Variants of a minibinder against 6-carboxy-5,6,7,8-tetrahydropterin synthase

The surface covered by this binder was a patch of strands, loops and helices, rich in histidine, with several hydrophobic and charged side chains mixed in. It belonged to 6-carboxy-5,6,7,8-tetrahydropterin synthase from Pseudomonadota. Every structure and binding outcome here was computed, and however plausible, none was measured.

Our target had this sequence: MTLSITKEFRFDAAHFLPTAPKGHPNSRMHGHSFTAAVTLAGAPDPAKGWIRDFADVDAAVADLRARLDHHLLNEIKGLELPTLERLARFIFDELKGALPEIAYVTVSRHSLGESATYRRA

We started from this 70-residue minibinder: REFYPAPDAPPGDMYEVDDDKSPYAVLLFPYPEDGKVGVLVYDKEKKKSRVFKLDTLEDAKEFAEKVLDQ

Structure prediction before any mutation:
């Protein structure tokens, strides 16, 4: 039996896709408001009743958010081609050390109705 | 210069300019915690960006115009 908890965070960042076709909007630098939803899964601790203390989740998320917010994503190692899919994987990979309970990450551009989810198989 | 609203932001919150006439591209976006406005300036030749923090959107637009007109 597995329960899950989710923490969302928002960040504003610039990006462009170097591989986009000429004339494609993504070949030019754009700003987006992103929402990342980080989901941890597992059995709750019998004594504490939680999968993980949200304070720990908040701390790990805050450190990562500070590296993404108000930055050009292309300048971040591992995000040189910053597609929504790669951003979801990047966030997962950056958080799994501090949050080994992490199950998947969804990154969304809500005003566009677009999202990508990364989970380890 | 025309500042284009970013399509993935609330109206009036984020503005961008990236045209073929300037070696720079700019993005203007708010810092909600203190109400100031960031100007991200991307240097296309150096492939590097820098962020400047201005008191108001009007100040940010004036700054960005000077950068784009260099």
């Amino acid at each position: 039996m597995t329960l899950s908890i989710t923490k969302e965070f928002r960040f504003d960042a610039a990006h462009f896709l170097p591989t986009a076709p000429k004339g494609h909007p993504n070949s030019r630098m754009h700003g987006h408001s992103f929402t990342a939803a980080v989901t941890l899964a597992g059995a709750p601790d019998p004594a504490k009743g939680w999968i993980r203390d949200f304070a720990d989740v908040d701390a790990a998320v805050a450190d990562l958010r500070a590296r993404l917010d108000h930055h050009l994503l292309n300048e971040i190692k591992g995000l040189e081609l910053p597609t929504l899919e790669r951003l979801a994987r990047f966030i997962f990979d950056e958080l799994k050390g501090a949050l080994p309970e992490i199950a998947y990450v969804t990154v969304s551009r809500h005003s566009l109705g677009e999202s990508a989810t990364y989970r380890r198989a | 210069r025309e500042f284009y609203p970013a399509p993935d932001a609330p109206p009036g919150d984020m503005y961008e300019v990236d045209d073929d006439k300037s070696p720079y591209a700019v993005l203007l976006f708010p810092y909600p915690e203190d109400g100031k406005v960031g100007v991200l300036v991307y240097d296309k030749e150096k492939k590097k960006s820098r962020v400047f923090k201005l008191d108001t959107l009007e100040d940010a637009k004036e700054f960005a115009e000077k950068v784009l007109d260099q």

The binder's loops lay along the target from R28 to S33, while its three strands met target residues including A14, F16, M29, H70 and L72. Each trial placed one or more mutations in the binder, always starting from the running best, and only improvements were carried forward.

1. With E to R at position 16 and Y to V at position 31 in place, predicted binding was about the same as for the running best. In the loop, arginine still lay against target H30 but gave up glutamate's hydrogen bonds to H30 and the G31 backbone, suggesting that these were dispensable. On the first strand, valine preserved tyrosine's contact with target H70.

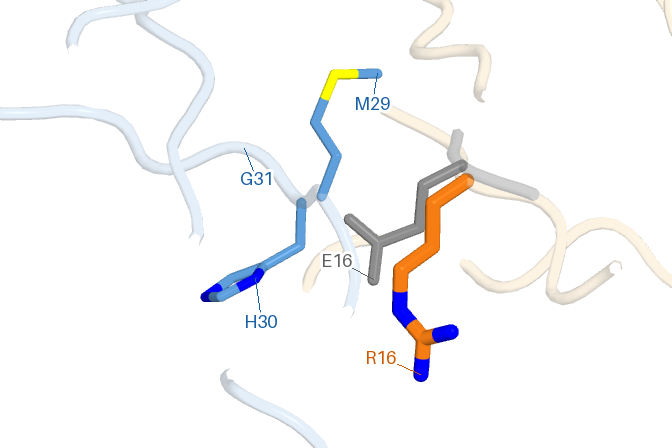
E to R at position 16 near target M29, H30 and G31, with the old side chain gray, the new one orange and target residues blue. In every panel, a dashed line is a polar contact in that particular model; some don't hold up in repeat predictions, and the text doesn't count them.

2. With M to S at position 14 and D to K at position 19, the target was expected to be held about equally tightly. Methionine had rested on target D12, G31 and H32, and aspartate had grazed target R28. Neither new loop residue made a lasting contact, so the methionine's packing seemed to contribute little.

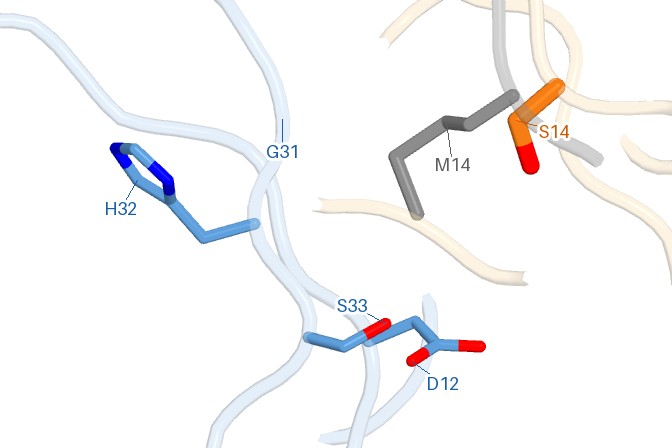
M to S at position 14, beside target D12, G31, H32 and S33.

3. Judged against the running best, D to S at position 19, Y to F at position 42 and S to F at position 49 greatly diminished predicted binding. Binder Y42 had covered target F16, M29 and L72, while binder S49 had hydrogen-bonded to target E75. Phenylalanine lacks their hydroxyls and is much bulkier than serine, but the variant could not be placed reliably on the target, leaving the cause open.

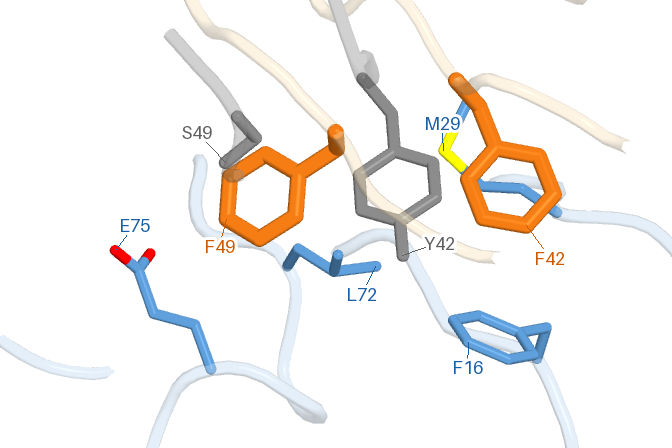
Y to F at position 42 and S to F at position 49, with target F16, M29, L72 and E75.

4. With D to G at position 19, L to F at position 27 and K to M at position 47, modelled binding was weaker than for the running best. On the first strand, leucine had fitted against target A14 and G31, and the larger ring also reached H30. Binder D18 lost its hold on target R28 and M29. Crowding by the ring or a loop loosened by glycine could have been responsible.

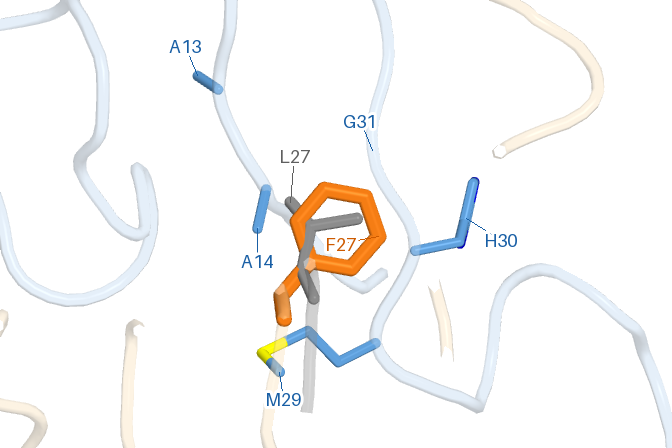
L to F at position 27, facing target A14, H30 and G31.

5. After L to M at position 27 and L to Y at position 40, the target was predicted to be held more weakly. Methionine traded target G31 for M29 and H30, while tyrosine, on the second strand, kept target H71 and L72 but lost M29. The backbone hydrogen bond from binder P30 to target H70 also disappeared, suggesting that the sheet sat differently.

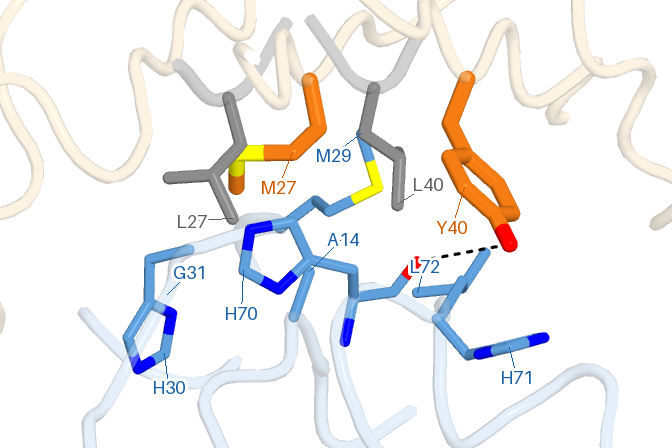
L to Y at position 40 and L to M at position 27, with target A14, M29, H30, H71 and L72.

6. Compared with the running best, P to L at position 30 conferred improved predicted binding, and it was carried forward. Both residues bonded to target H70 through their backbone. Neighbouring binder F29 gained contact with target A13, although binder D18 let go of target R28 and M29. Proline fits poorly in most strands, so leucine may have helped by making the first strand more regular.

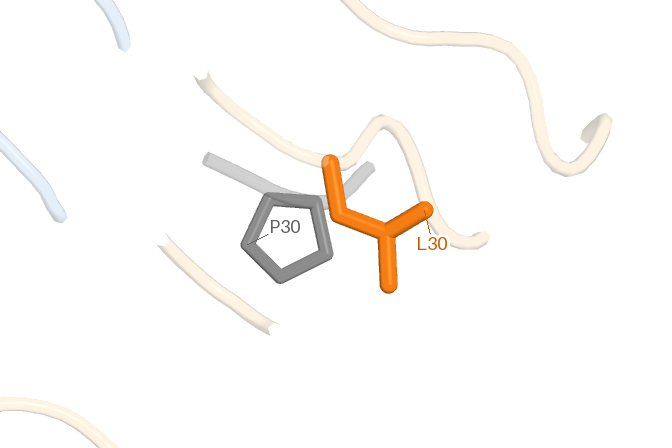
P to L at position 30, with no target residue near enough to be drawn.

7. With E to S at position 16 and F to M at position 29 in place, computed binding roughly matched the running best. Serine lost glutamate's contacts with target H30 and G31, again suggesting a tolerant loop position. On the first strand, methionine kept the ring's contacts with target D12 and H70, though not A13. Binder D8 also lost its backbone bond to target S33, with no evident net cost.

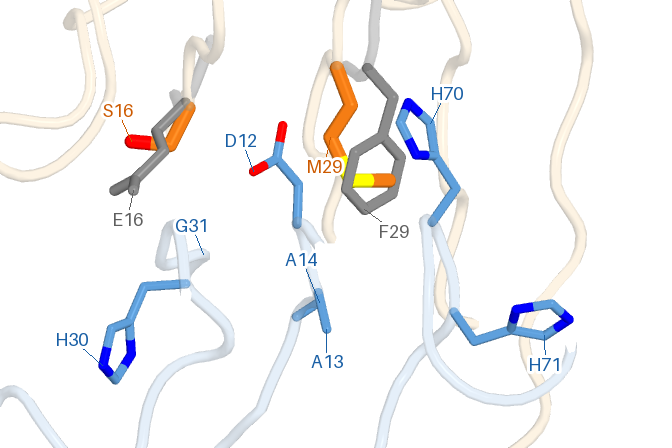
F to M at position 29 and E to S at position 16, near target D12, A13, H30, G31 and H70.

8. Given D to N at position 8 and L to Q at position 40, the target was expected to be held more weakly. In the loop, asparagine retained the backbone bond to target S33 but lost aspartate's hydrogen bonds to H32 and S111. Glutamine lost target H71 and put a polar amide against the hydrophobic M29 and L72. Either mutation might have carried the cost.

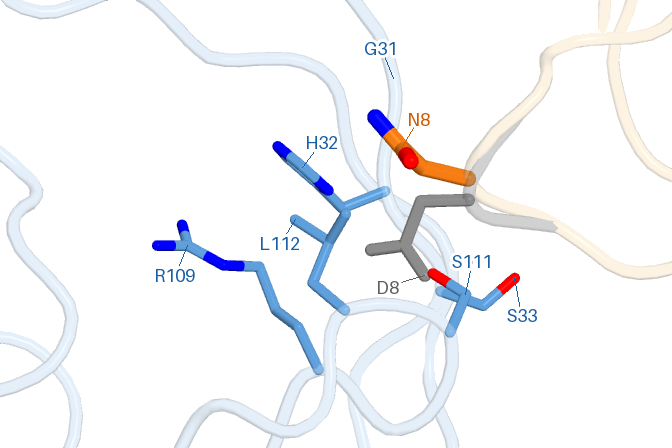
D to N at position 8, beside target H32, S33, S111 and L112.

9. Judged against the running best, F to M at position 29 and V to Q at position 51 improved modelled binding, and both were kept. On the third strand, valine had only brushed target H70, whereas glutamine's longer, polar side chain hydrogen-bonded to its backbone. Methionine kept target H70 but lost D12 and A13. Since it had also appeared in a neutral pair, glutamine seemed the likelier contributor, though it was not tested alone.

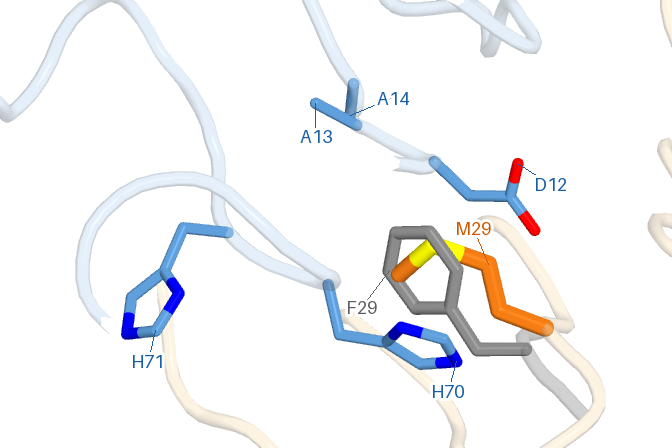
F to M at position 29, with target D12, A13 and H70.

10. With L to M at position 27 alone, predicted binding was far weaker than for the running best. The side chain left target A14 and lay against M29, H30 and G31, and a new salt bridge from binder D18 to target R28 did not compensate. Branched leucine probably matched the surface formed by the target's small alanine and glycine better than flexible methionine did.

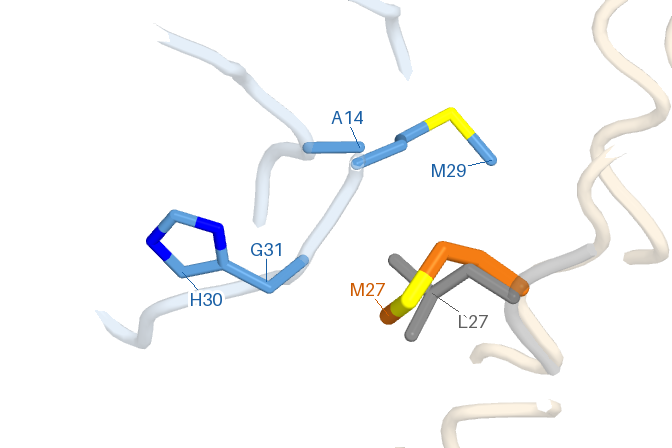
L to M at position 27, facing target A14, M29, H30 and G31.

11. After M to Y at position 14 and Y to F at position 31, the target was predicted to be held much more weakly. Tyrosine kept none of methionine's contacts, while phenylalanine still met target H70. Serine had shed the contacts at position 14 harmlessly, so a wider disturbance seemed likely. Consistent with that, binder D8 lost its backbone bond to target S33 and its contact with L112, and binder A25 left target M29.

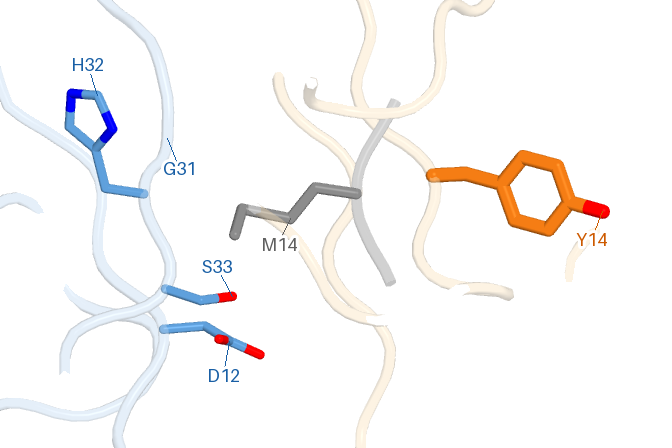
M to Y at position 14, beside target D12, G31, H32 and S33.

12. Relative to the running best, D to E at position 8 diminished computed binding. Glutamate kept the charge and the contacts with target H32 and L112, but the backbone bond to target S33 was lost. Accommodating the extra methylene may have pushed the loop out of place.

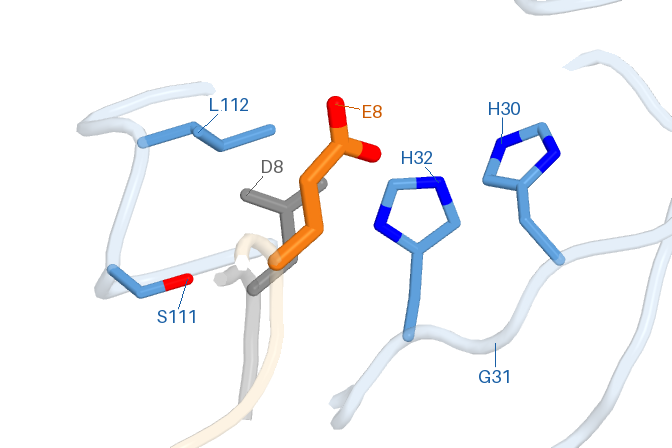
D to E at position 8, near target H32, S111 and L112.

13. With Y to L at position 42 in place, predicted binding fell below that of the running best. This second-strand residue still touched target M29 and L72, but exchanged F16 for A14. Binder L30 also lost its backbone bond to target H70. Although hydrophobic, leucine was perhaps too short to span the patch that tyrosine had covered.

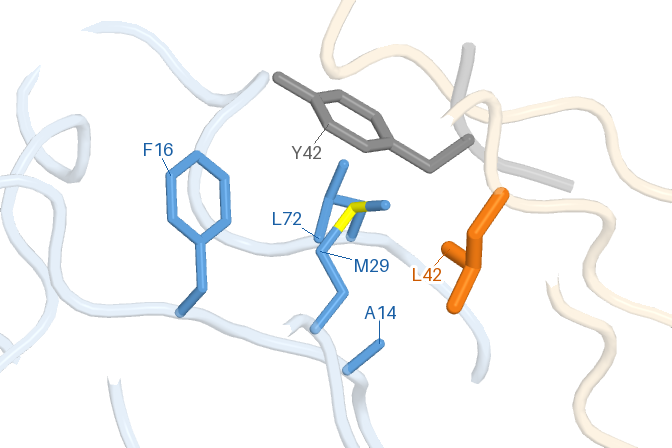
Y to L at position 42, with target A14, F16, M29 and L72.

14. Given D to N at position 8, L to Y at position 27 and L to Y at position 40, the expected hold on the target was far weaker. Binder N8 lost the backbone bond to target S33, binder Y27 left target A14, and binder Y40 left target L72. Both rings found other partners, so fit may have mattered more than added contact, though the three effects could not be separated.

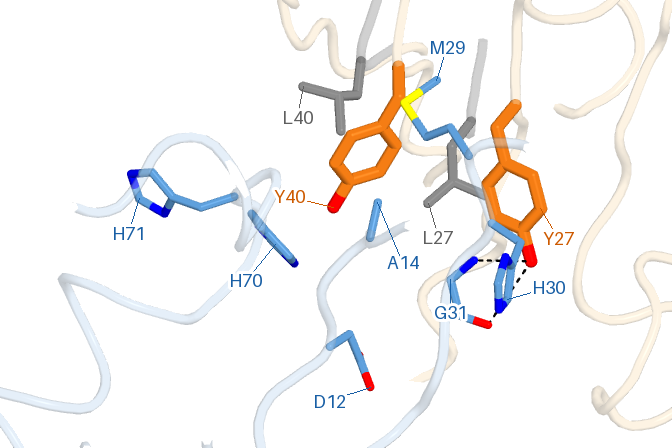
L to Y at positions 40 and 27, among target A14, M29, H30, G31, H70 and H71.

15. Judged against the running best, D to R at position 13, V to W at position 37 and E to D at position 65 conferred improved predicted binding, and all were carried forward. The loop aspartate had paired with target R10 but sat near the like charge of target D12. Arginine formed a salt bridge with D12 instead. That was a plausible explanation, although the other two mutations, which made no lasting target contact, could have acted through the fold.

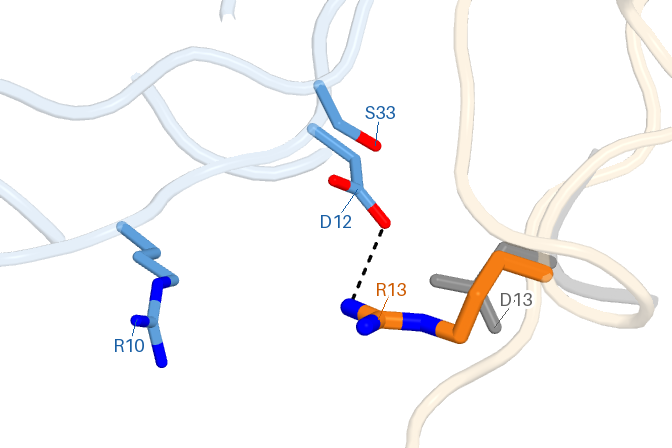
D to R at position 13, beside target R10, D12 and S33.

16. With P to S at position 7 and Y to S at position 31, modelled binding was weaker than for the running best. Position 7 only skimmed target S111 before and after, while serine at 31 nearly lost target H70. Valine had maintained that contact, so serine may have been too small or polar, though removing proline could also have loosened the loop.

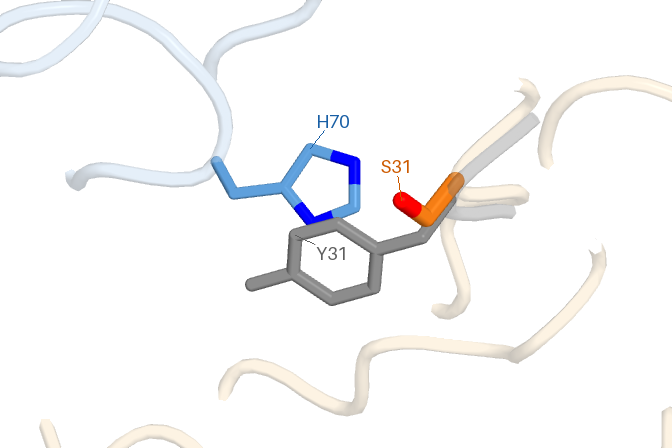
Y to S at position 31, next to target H70.

17. After D to G at position 8 and L to A at position 27, the target was predicted to be held less tightly. Glycine retained only the backbone bond to target S33, and alanine scarcely reached target A14 and M29. Binder Q51 also lost its hydrogen bond to target H70. A gap at position 27, a more flexible loop, or both could explain the loss.

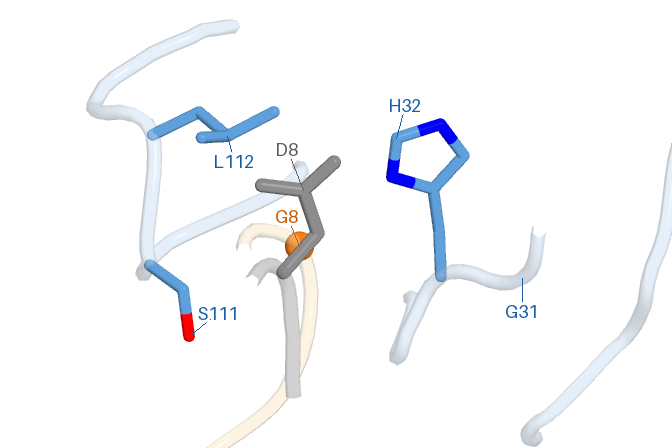
D to G at position 8, near target G31, H32, S111 and L112.

18. Compared with the running best, Y to R at position 42 conferred essentially no change in computed binding. Arginine lay across target F16, M29 and L72, as tyrosine had. Its long carbon chain and flat guanidinium group apparently supplied the reach that leucine had lacked.

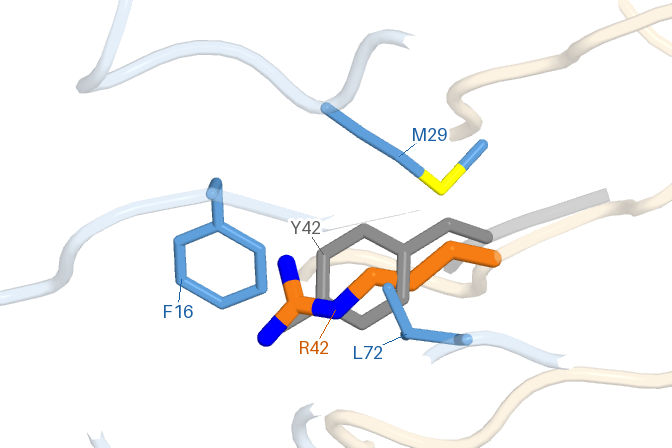
Y to R at position 42, with target F16, M29 and L72.

19. With D to A at position 8 in place, predicted binding was about the same as for the running best. Alanine lost the hydrogen bond to target H32 and the contact with L112, but still touched H32 and kept the backbone bonds to target S33 and S111. The loop's placement therefore seemed to matter more than its carboxylate.

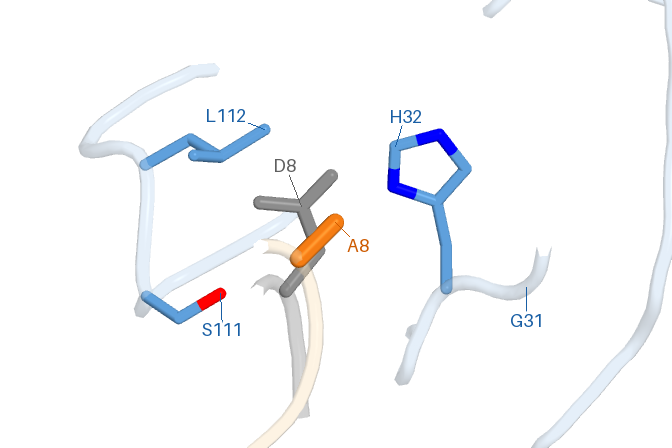
D to A at position 8, beside target G31, H32, S111 and L112.

That left us with the design from trial 15 as the overall best, confidently modelled at its interface and predicted to bind far better than the start. It carried D to R at position 13, F to M at position 29, P to L at position 30, V to W at position 37, V to Q at position 51 and E to D at position 65.

Its sequence was: REFYPAPDAPPGRMYEVDDDKSPYAVLLMLYPEDGKWGVLVYDKEKKKSRQFKLDTLEDAKEFADKVLDQ

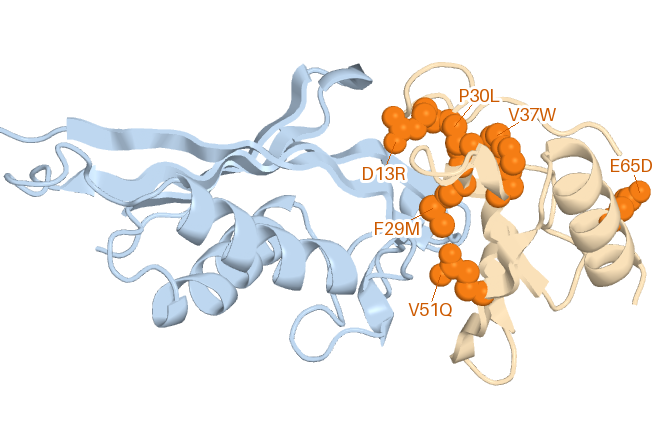
The whole final complex, with the target pale blue, the binder pale orange and the side chains that differ from the start as orange spheres.

So what did this target want from a binder? The predictions favored a closely fitted sheet, with leucine at binder position 27 against target A14 and G31, leucine at 40 against target M29 and L72, and a long side chain at 42, tyrosine or arginine, reaching target F16. Around target H70, they favored leucine over proline at binder position 30 and, on evidence from combined mutations, methionine at 29, tyrosine or valine at 31 and a hydrogen-bonding glutamine at 51. The best design also set arginine at 13 opposite target D12 and kept serine at 49 beside target E75.

The predictions tolerated alanine at binder position 8 and serine at 14 or 16. They argued most directly against methionine at 27, glutamate at 8 and leucine at 42. Every variant that replaced either of the binder's leucines at 27 and 40 fared worse, although position 40 was only ever changed alongside others.